The starting design was a 68-residue minibinder, two helices joined by a loop, set against a MOSC domain-containing protein from Dermacoccaceae. All structures and binding effects described here were computed, and none was measured.

Target sequence: MTMRVVHLAIYPEKGAPGVDLSTVAVEQEGLAGDRRKKAAIHLVTMPDMDQDDPPRANIVVDTAGTDLESLVGQQLQLGTVTLGVTQRPSNCPGIYADVIRPGQVSVGDDIDVTAPDQTD

Starting binder sequence: MLTLRERRYLAYADAYPNAQVRIAARQFWLSRALSRGGSEKRRRRYRREIRELKREAEEALAEVRALS

Co-folded model of the target and the binder:
């Protein structure tokens, strides 16, 4: 059972509607075009988004029921990007992550929990 | 060395599989809202987004066919 990216969004302006994307460049500070925030990337689950005022998240994940919060402290590989999961938000669902390796992510990419980048 | 037309072709050809996943996500949310009594406003939003995404996918596919 593999986690997968099902929705990508950026929020260029505070309080404005988000921009729904099929693919996006991930830079050291976060998604290209996203406004700067305390956390570089905010990931939530598909059920988290099913509300009238959903969280303003960057990446929505199909976890098939896996608890996303159990990934704090681990690394995620998606597209050509590596993220480091840092913490749970205080007042909203999901997880925050920093960008370890920039790259490109697309809707449909698998998400793997991985060891730190090394040559084997 | 890629022309503008060739760059557009590659962008559209990549977009179609992504559209199917994006549509399926809204179908998941709509089905969940229907089964759990989600608001009519939320259900209308999901239906509208599905229609828009299907239209975008068809337009992208038509542009790819026009280039071939």
């Amino acid at each position: 059972m593999t986690m997968r990216v099902v929705h990508l969004a950026i929020y260029p302006e505070k309080g404005a509607p988000g921009v729904d994307l099929s693919t996006v460049a991930v830079e050291q500070e976060g998604l290209a075009g996203d406004r700067r925030k305390k956390a570089a990337i905010h990931l939530v689950t598909m059920p988290d988004m099913d509300q009238d005022d959903p969280p303003r998240a960057n990446i929505v994940v199909d976890t098939a029921g896996t608890d996303l919060e159990s990934l704090v402290g681990q690394q995620l590989q998606l597209g050509t990007v590596t993220l480091g999961v840092t913490q749970r938000p205080s007042n909203c669902p999901g997880i925050y992550a920093d960008v370890i390796r920039p790259g490109q992510v697309s809707v449909g990419d698998d998400i793997d929990v991985t060891a730190p980048d090394q040559t084997d | 060395m890629l022309t503008l037309r060739e760059r557009r072709y590659l962008a559209y050809a990549d977009a179609y599989p992504n559209a199917q996943v994006r549509i399926a996500a809204r179908q998941f949310w709509l089905s969940r809202a229907l089964s759990r009594g989600g608001s009519e406003k939320r259900r209308r939003r999901y239906r509208r987004e599905i229609r828009e995404l299907k239209r975008e996918a068809e337009e992208a596919l038509a542009e790819v066919r026009a280039l071939s």

Helix 1 supplied most of the interface. Its N18, V21, R22 and A25 covered a patch around the target's V6, S22 and V107, while its R22 and R26 formed salt bridges with target D20. Farther along, binder F28 lay against target M46, and binder W29 rested on target H7 and M49. The binder's R32, its loop and helix 2 met a polar target loop containing D50, Q51 and D52.

Each new design was made from the baseline, meaning the best design so far, and compared with it.

## Design 1: R22Y

With R22Y in helix 1, the binder was predicted to bind far more weakly. The arginine had paired with target D20 while lying against target S22 and V107, and the tyrosine variant could not be placed reliably. Tyrosine offers a broad surface but no positive charge, so losing the salt bridge was a plausible cause.

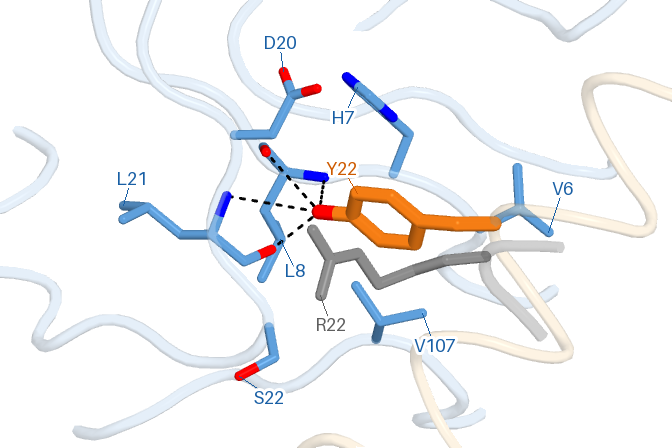
R22Y near target D20, S22 and V107, with the old side chain in gray, the new one in orange and target residues in blue. The close-ups each come from a single predicted structure, whose polar contacts are dashed; the discussion ignores those that don't recur across predictions.

## Design 2: A25M and R26N

Changing A25M and R26N together in helix 1 also gave much weaker predicted binding. Binder A25 had touched target V6, and binder R26 had made a hydrogen bond to target H7 and a salt bridge to D20. No dependable arrangement emerged afterward. Methionine may have been too large, or asparagine too short and uncharged, but their effects could not be separated.

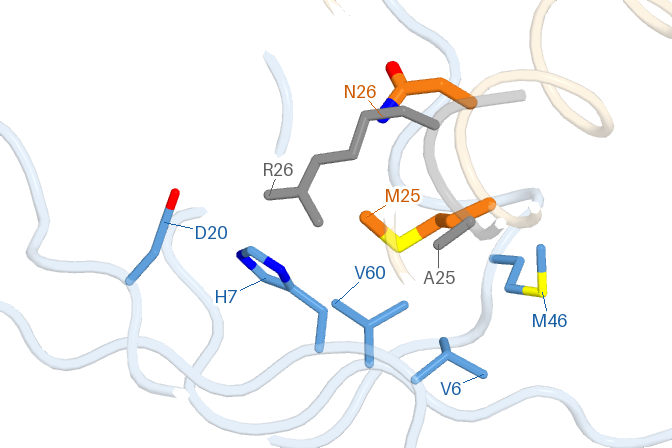
A25M and R26N beside target V6, H7, D20 and M46.

## Design 3: R26V

R26V alone was predicted to make the binder bind far more weakly, and left its position on the target uncertain. A valine side chain can replace neither the hydrogen bond to target H7 nor the salt bridge to D20. This suggested that losing the arginine could have been enough to explain design 2.

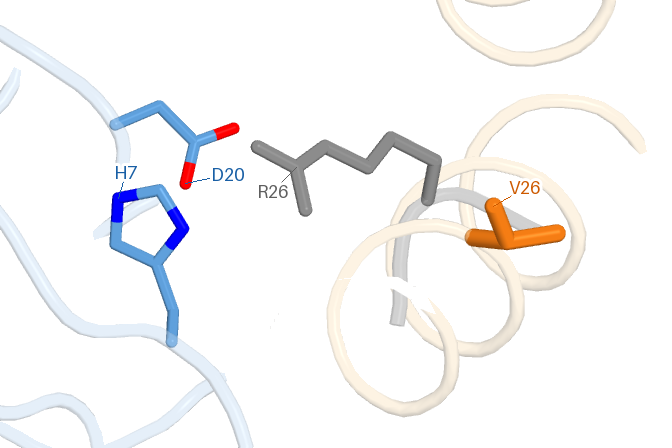
R26V laid onto the baseline pose, with target H7 and D20.

## Design 4: F28H, R42L and R45M

The combination of F28H, R42L and R45M was expected to bind much more weakly. Binder F28 had contacted target M46, while R42 in helix 2 had formed salt bridges with target D50 and D52, and its neighbor R45 had hydrogen-bonded to the backbone of target Q51. The variant had no convincing fit. It made a hydrophobic contact more polar and offered greasy side chains to an acidic loop, either of which could have hurt.

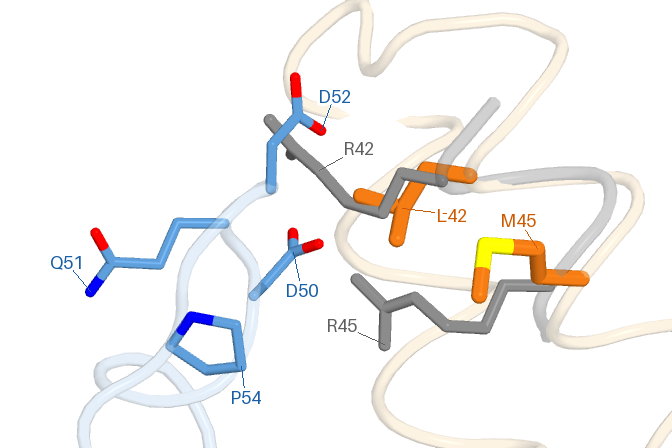
R42L and R45M laid onto the baseline pose, near target D50, Q51 and D52.

## Design 5: F28L

On its own, F28L weakened predicted binding sharply. The phenylalanine ring had lain against target M46, and with leucine there the complex could not be modelled with confidence. Both residues are hydrophobic, so shape probably mattered: aromatic rings often sit favorably against methionine.

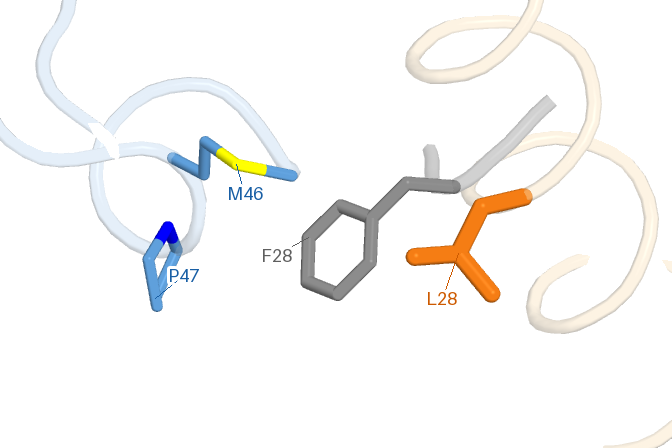
F28L beside target M46 and P47.

## Design 6: R22L

The R22L design was predicted to bind far more weakly, with no trustworthy placement. Leucine can imitate the hydrocarbon stem of arginine near target V107, but cannot pair with target D20. Like tyrosine before it, it pointed to a need for charge and reach at this position.

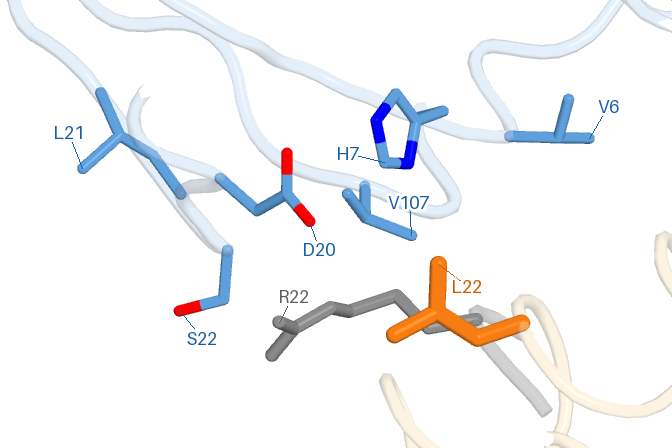
R22L among target D20, S22 and V107.

## Design 7: V21K

Much weaker binding was also computed for V21K in helix 1. The valine had nestled against target V6, V107 and G108, whereas the lysine variant found no clear seat. A long, charged side chain was probably a poor match for this small nonpolar patch.

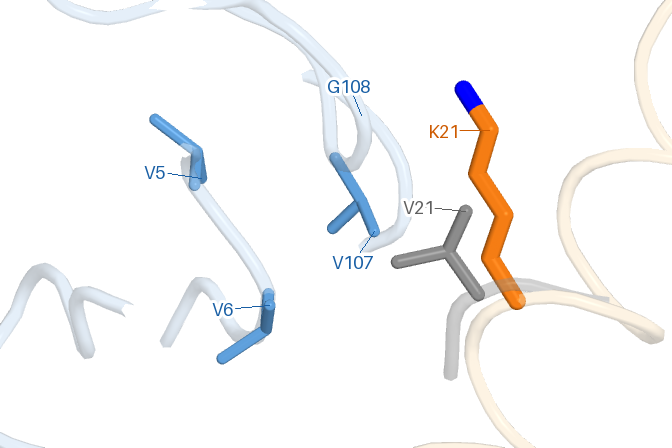
V21K laid onto the baseline pose, facing target V6, V107 and G108.

## Design 8: N18M, R22Y and R42S

Together, N18M, R22Y and R42S gave a design expected to bind far more weakly. They removed the side chains that had bonded to the target's S22 backbone, to D20, and to D50 and D52, respectively, and no reliable complex resulted. Because R22Y had been damaging alone, little could be learned about the other two changes.

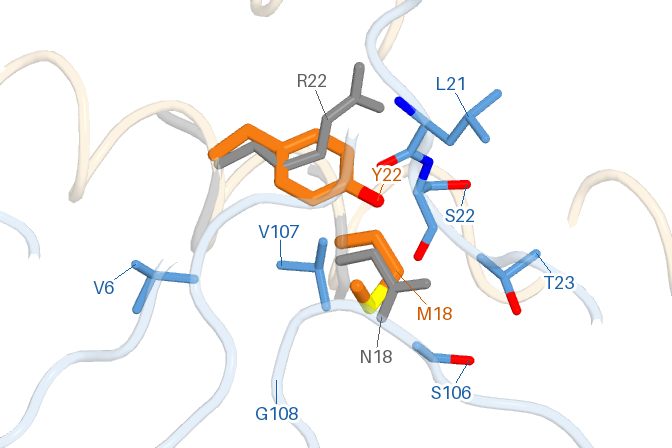
R22Y and N18M laid onto the baseline pose, near target S22 and V107.

## Design 9: R8L, D14E and G38A

Predicted binding fell steeply with R8L and D14E in helix 1 and G38A in the loop. None of these positions held a lasting contact with the target before or after, yet the binder shifted. Its N18 lost hold of target S22 and V107, while its V21 gained contact with target L21 and S22, and its A25 with target D20. The effect appeared indirect, and the contacts did not reveal which change caused it.

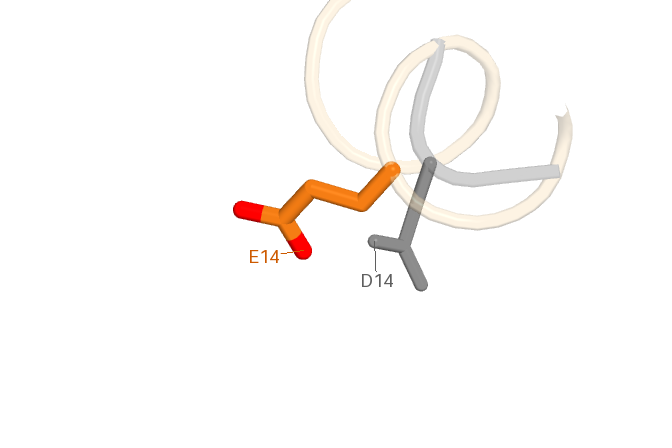
D14E with the old binder laid onto the new pose and no target residue near enough to draw.

## Design 10: R22L, A25L and R42V

A binder carrying R22L, A25L and R42V was predicted to bind much more weakly. It gave up arginines that had paired with target D20, D50 and D52, and put a larger side chain where alanine had met target V6. Its placement was unresolved. R22L might have accounted for the loss by itself, as in design 6.

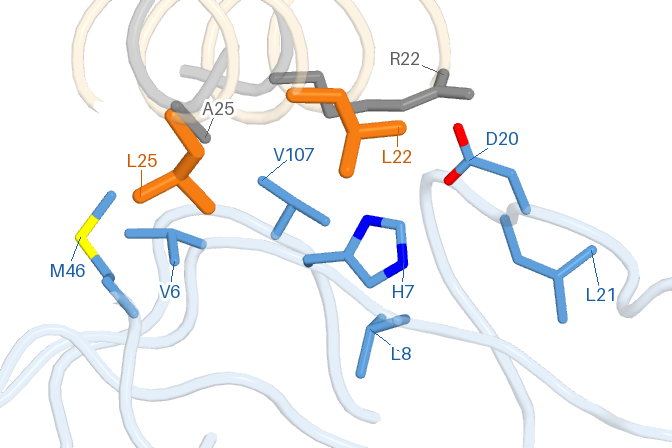
R22L and A25L laid onto the baseline pose, by target V6, D20 and V107.

## Design 11: N18D, V21I and R26I

The changes N18D, V21I and R26I in helix 1 led to far weaker modelled binding and no settled geometry. Aspartate added a negative charge where asparagine had bonded to the backbone of target S22, and isoleucine added bulk beside target V6 and V107. R26I was a likely contributor, since it removed the partner of target H7 and D20, just as R26V had.

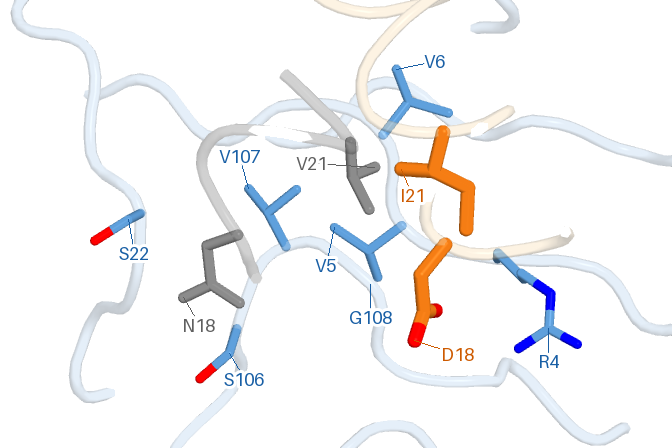
V21I and N18D near target V6, S22 and V107.

## Design 12: V21N

With V21N, the binder was again expected to bind far more weakly. Asparagine is close to valine in size, but no credible complex replaced the one in which valine touched target V6, V107 and G108. Taken with V21K, this suggested that the patch disfavored polar groups. The starting design remained the baseline.

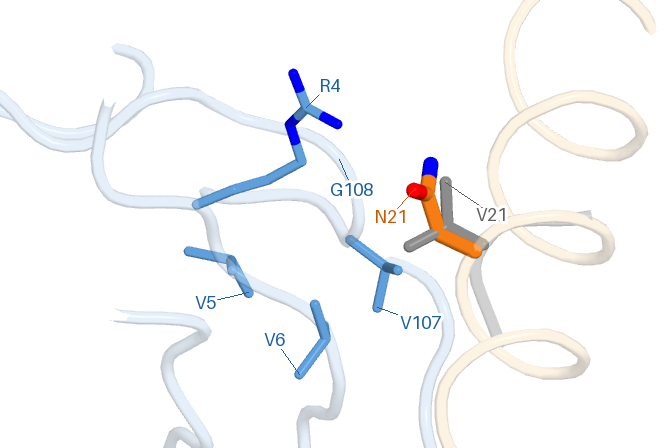
V21N facing target V6, V107 and G108.

## Design 13: P17A

The P17A design was predicted to bind more tightly and became the baseline. Neither residue at this helix 1 position made a persistent target contact. Elsewhere, binder R32 lost contact with target P47, and binder R42 lost its packing and backbone hydrogen bond with target D50, so the contacts did not explain the gain. Alanine generally suits helices better than proline and may have steadied this one.

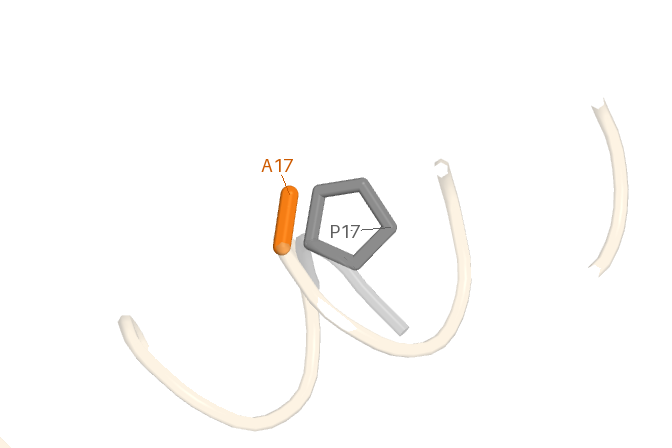
P17A, with no target residue close enough to draw.

## Design 14: N18V, A25V and G38R

Adding N18V, A25V and G38R tightened predicted binding, and all three were carried forward. Binder V18 gave up the hydrogen bond to target S22 but still touched V107, and binder V25 reached target M46 as well as V6. In the loop, where glycine had made no regular contact, R38 formed a salt bridge and a backbone hydrogen bond with target D50 and lay against Q51.

Nearby, binder S39 lost its hydrogen bond to target D52, and binder R42 traded its salt bridge with target D50 and contact with Q51 for contact with P54. Fuller hydrophobic packing and the new arginine could both have helped, but no change was tested alone.

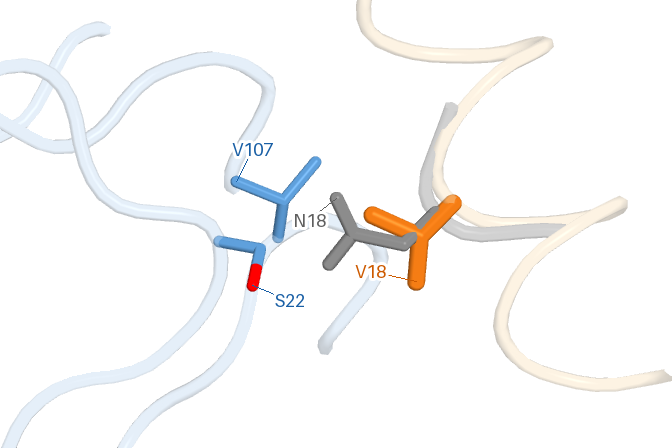
N18V beside target S22 and V107.

## Design 15: V18Y, R32M and R38F

The design with V18Y, R32M and R38F was computed to bind far more weakly and was set aside. Binder R32 and R38 had both formed salt bridges with target D50, which methionine and phenylalanine cannot do. Tyrosine may also have crowded target V107. Without a reliable model of the complex, both explanations stayed open.

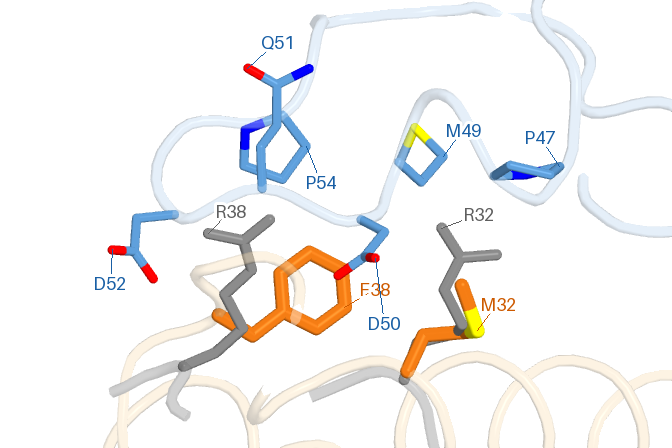
R38F and R32M laid onto the baseline pose, near target D50, Q51 and D52.

## Design 16: F28Y and E49R

F28Y and E49R produced a design predicted to bind more tightly, which became the baseline. Binder Y28 kept an aromatic ring against target M46, though it lacked the contact with target P47 that phenylalanine had in the preceding baseline. In helix 2, E49 had held a negative charge close to target D20, whereas R49 formed a salt bridge with it. Binder R22 also regained its bridge to that aspartate. Turning repulsion into attraction was a plausible reason for the gain, although the two changes were not separated.

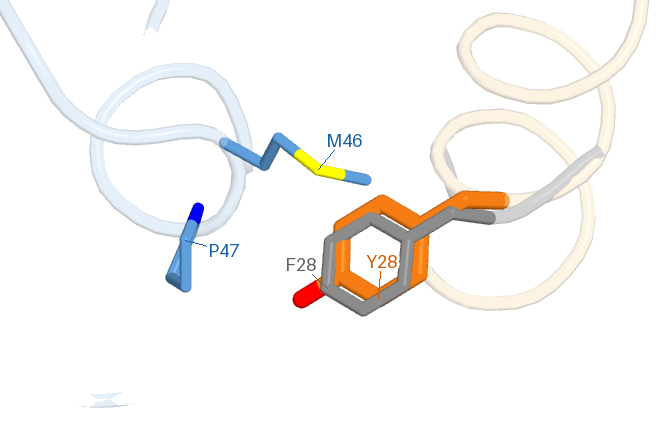
F28Y beside target M46 and P47.

## Design 17: W29Y, R42Y and R49V

With W29Y, R42Y and R49V, the binder was expected to bind much more weakly, so the baseline stood. Binder W29 had covered target H7, M49 and V60 and hydrogen-bonded to the M46 backbone. Binder R42 had engaged the target's D52 backbone and P54, and binder R49 had paired with target D20. The variant could not be positioned with confidence, and the smaller ring or either lost arginine might have been responsible.

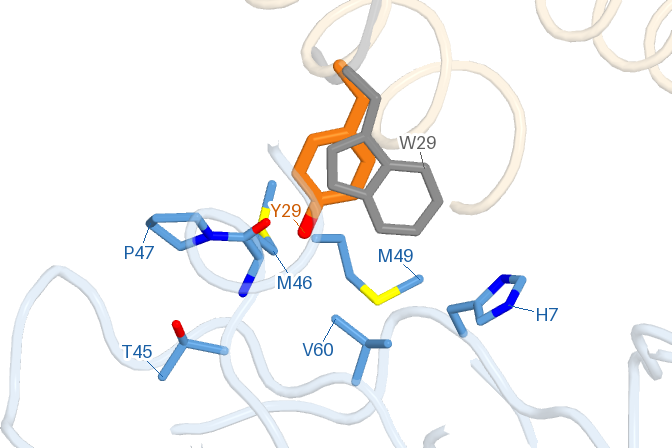
W29Y laid onto the baseline pose, among target H7, M46, M49 and V60.

## The resulting design and what the target favored

Design 16 was the best overall and was predicted to bind far more tightly than the start. It carried P17A, N18V, A25V, F28Y, G38R and E49R.

Final binder sequence: MLTLRERRYLAYADAYAVAQVRIAVRQYWLSRALSRGRSEKRRRRYRRRIRELKREAEEALAEVRALS

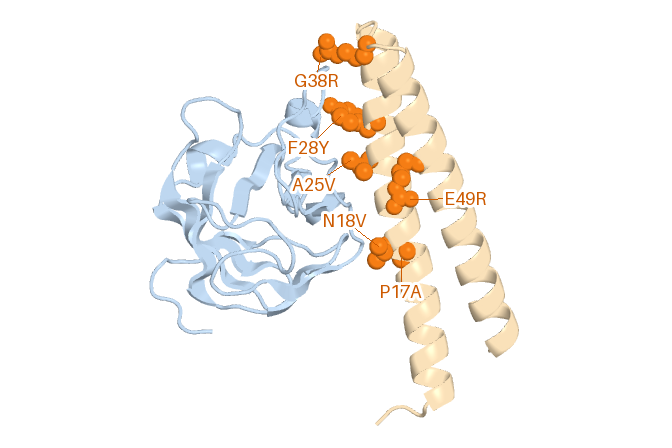
The final complex, with the target in pale blue, the binder in pale orange and side chains that differ from the start as orange spheres.

The predictions favored compact hydrophobic side chains at binder positions 18, 21 and 25, over the target's V6 and V107. They also favored phenylalanine or tyrosine at 28 against target M46, and alanine over proline at 17. Tryptophan at 29 made broad contacts, although it was never changed alone.

Around this core, the predictions favored positive charge: binder arginines at 22, 26 and 49 for target D20, and at 32, 38 and 42 for the target loop around D50 and D52. The clearest things to avoid, each shown by single changes, were uncharged replacements at binder positions 22 or 26, polar or charged residues at 21, and leucine at 28. Combined changes argued more tentatively against bulky residues at 18 and 25, an acidic residue near target D20, and removing the arginines that faced the target's acidic loop.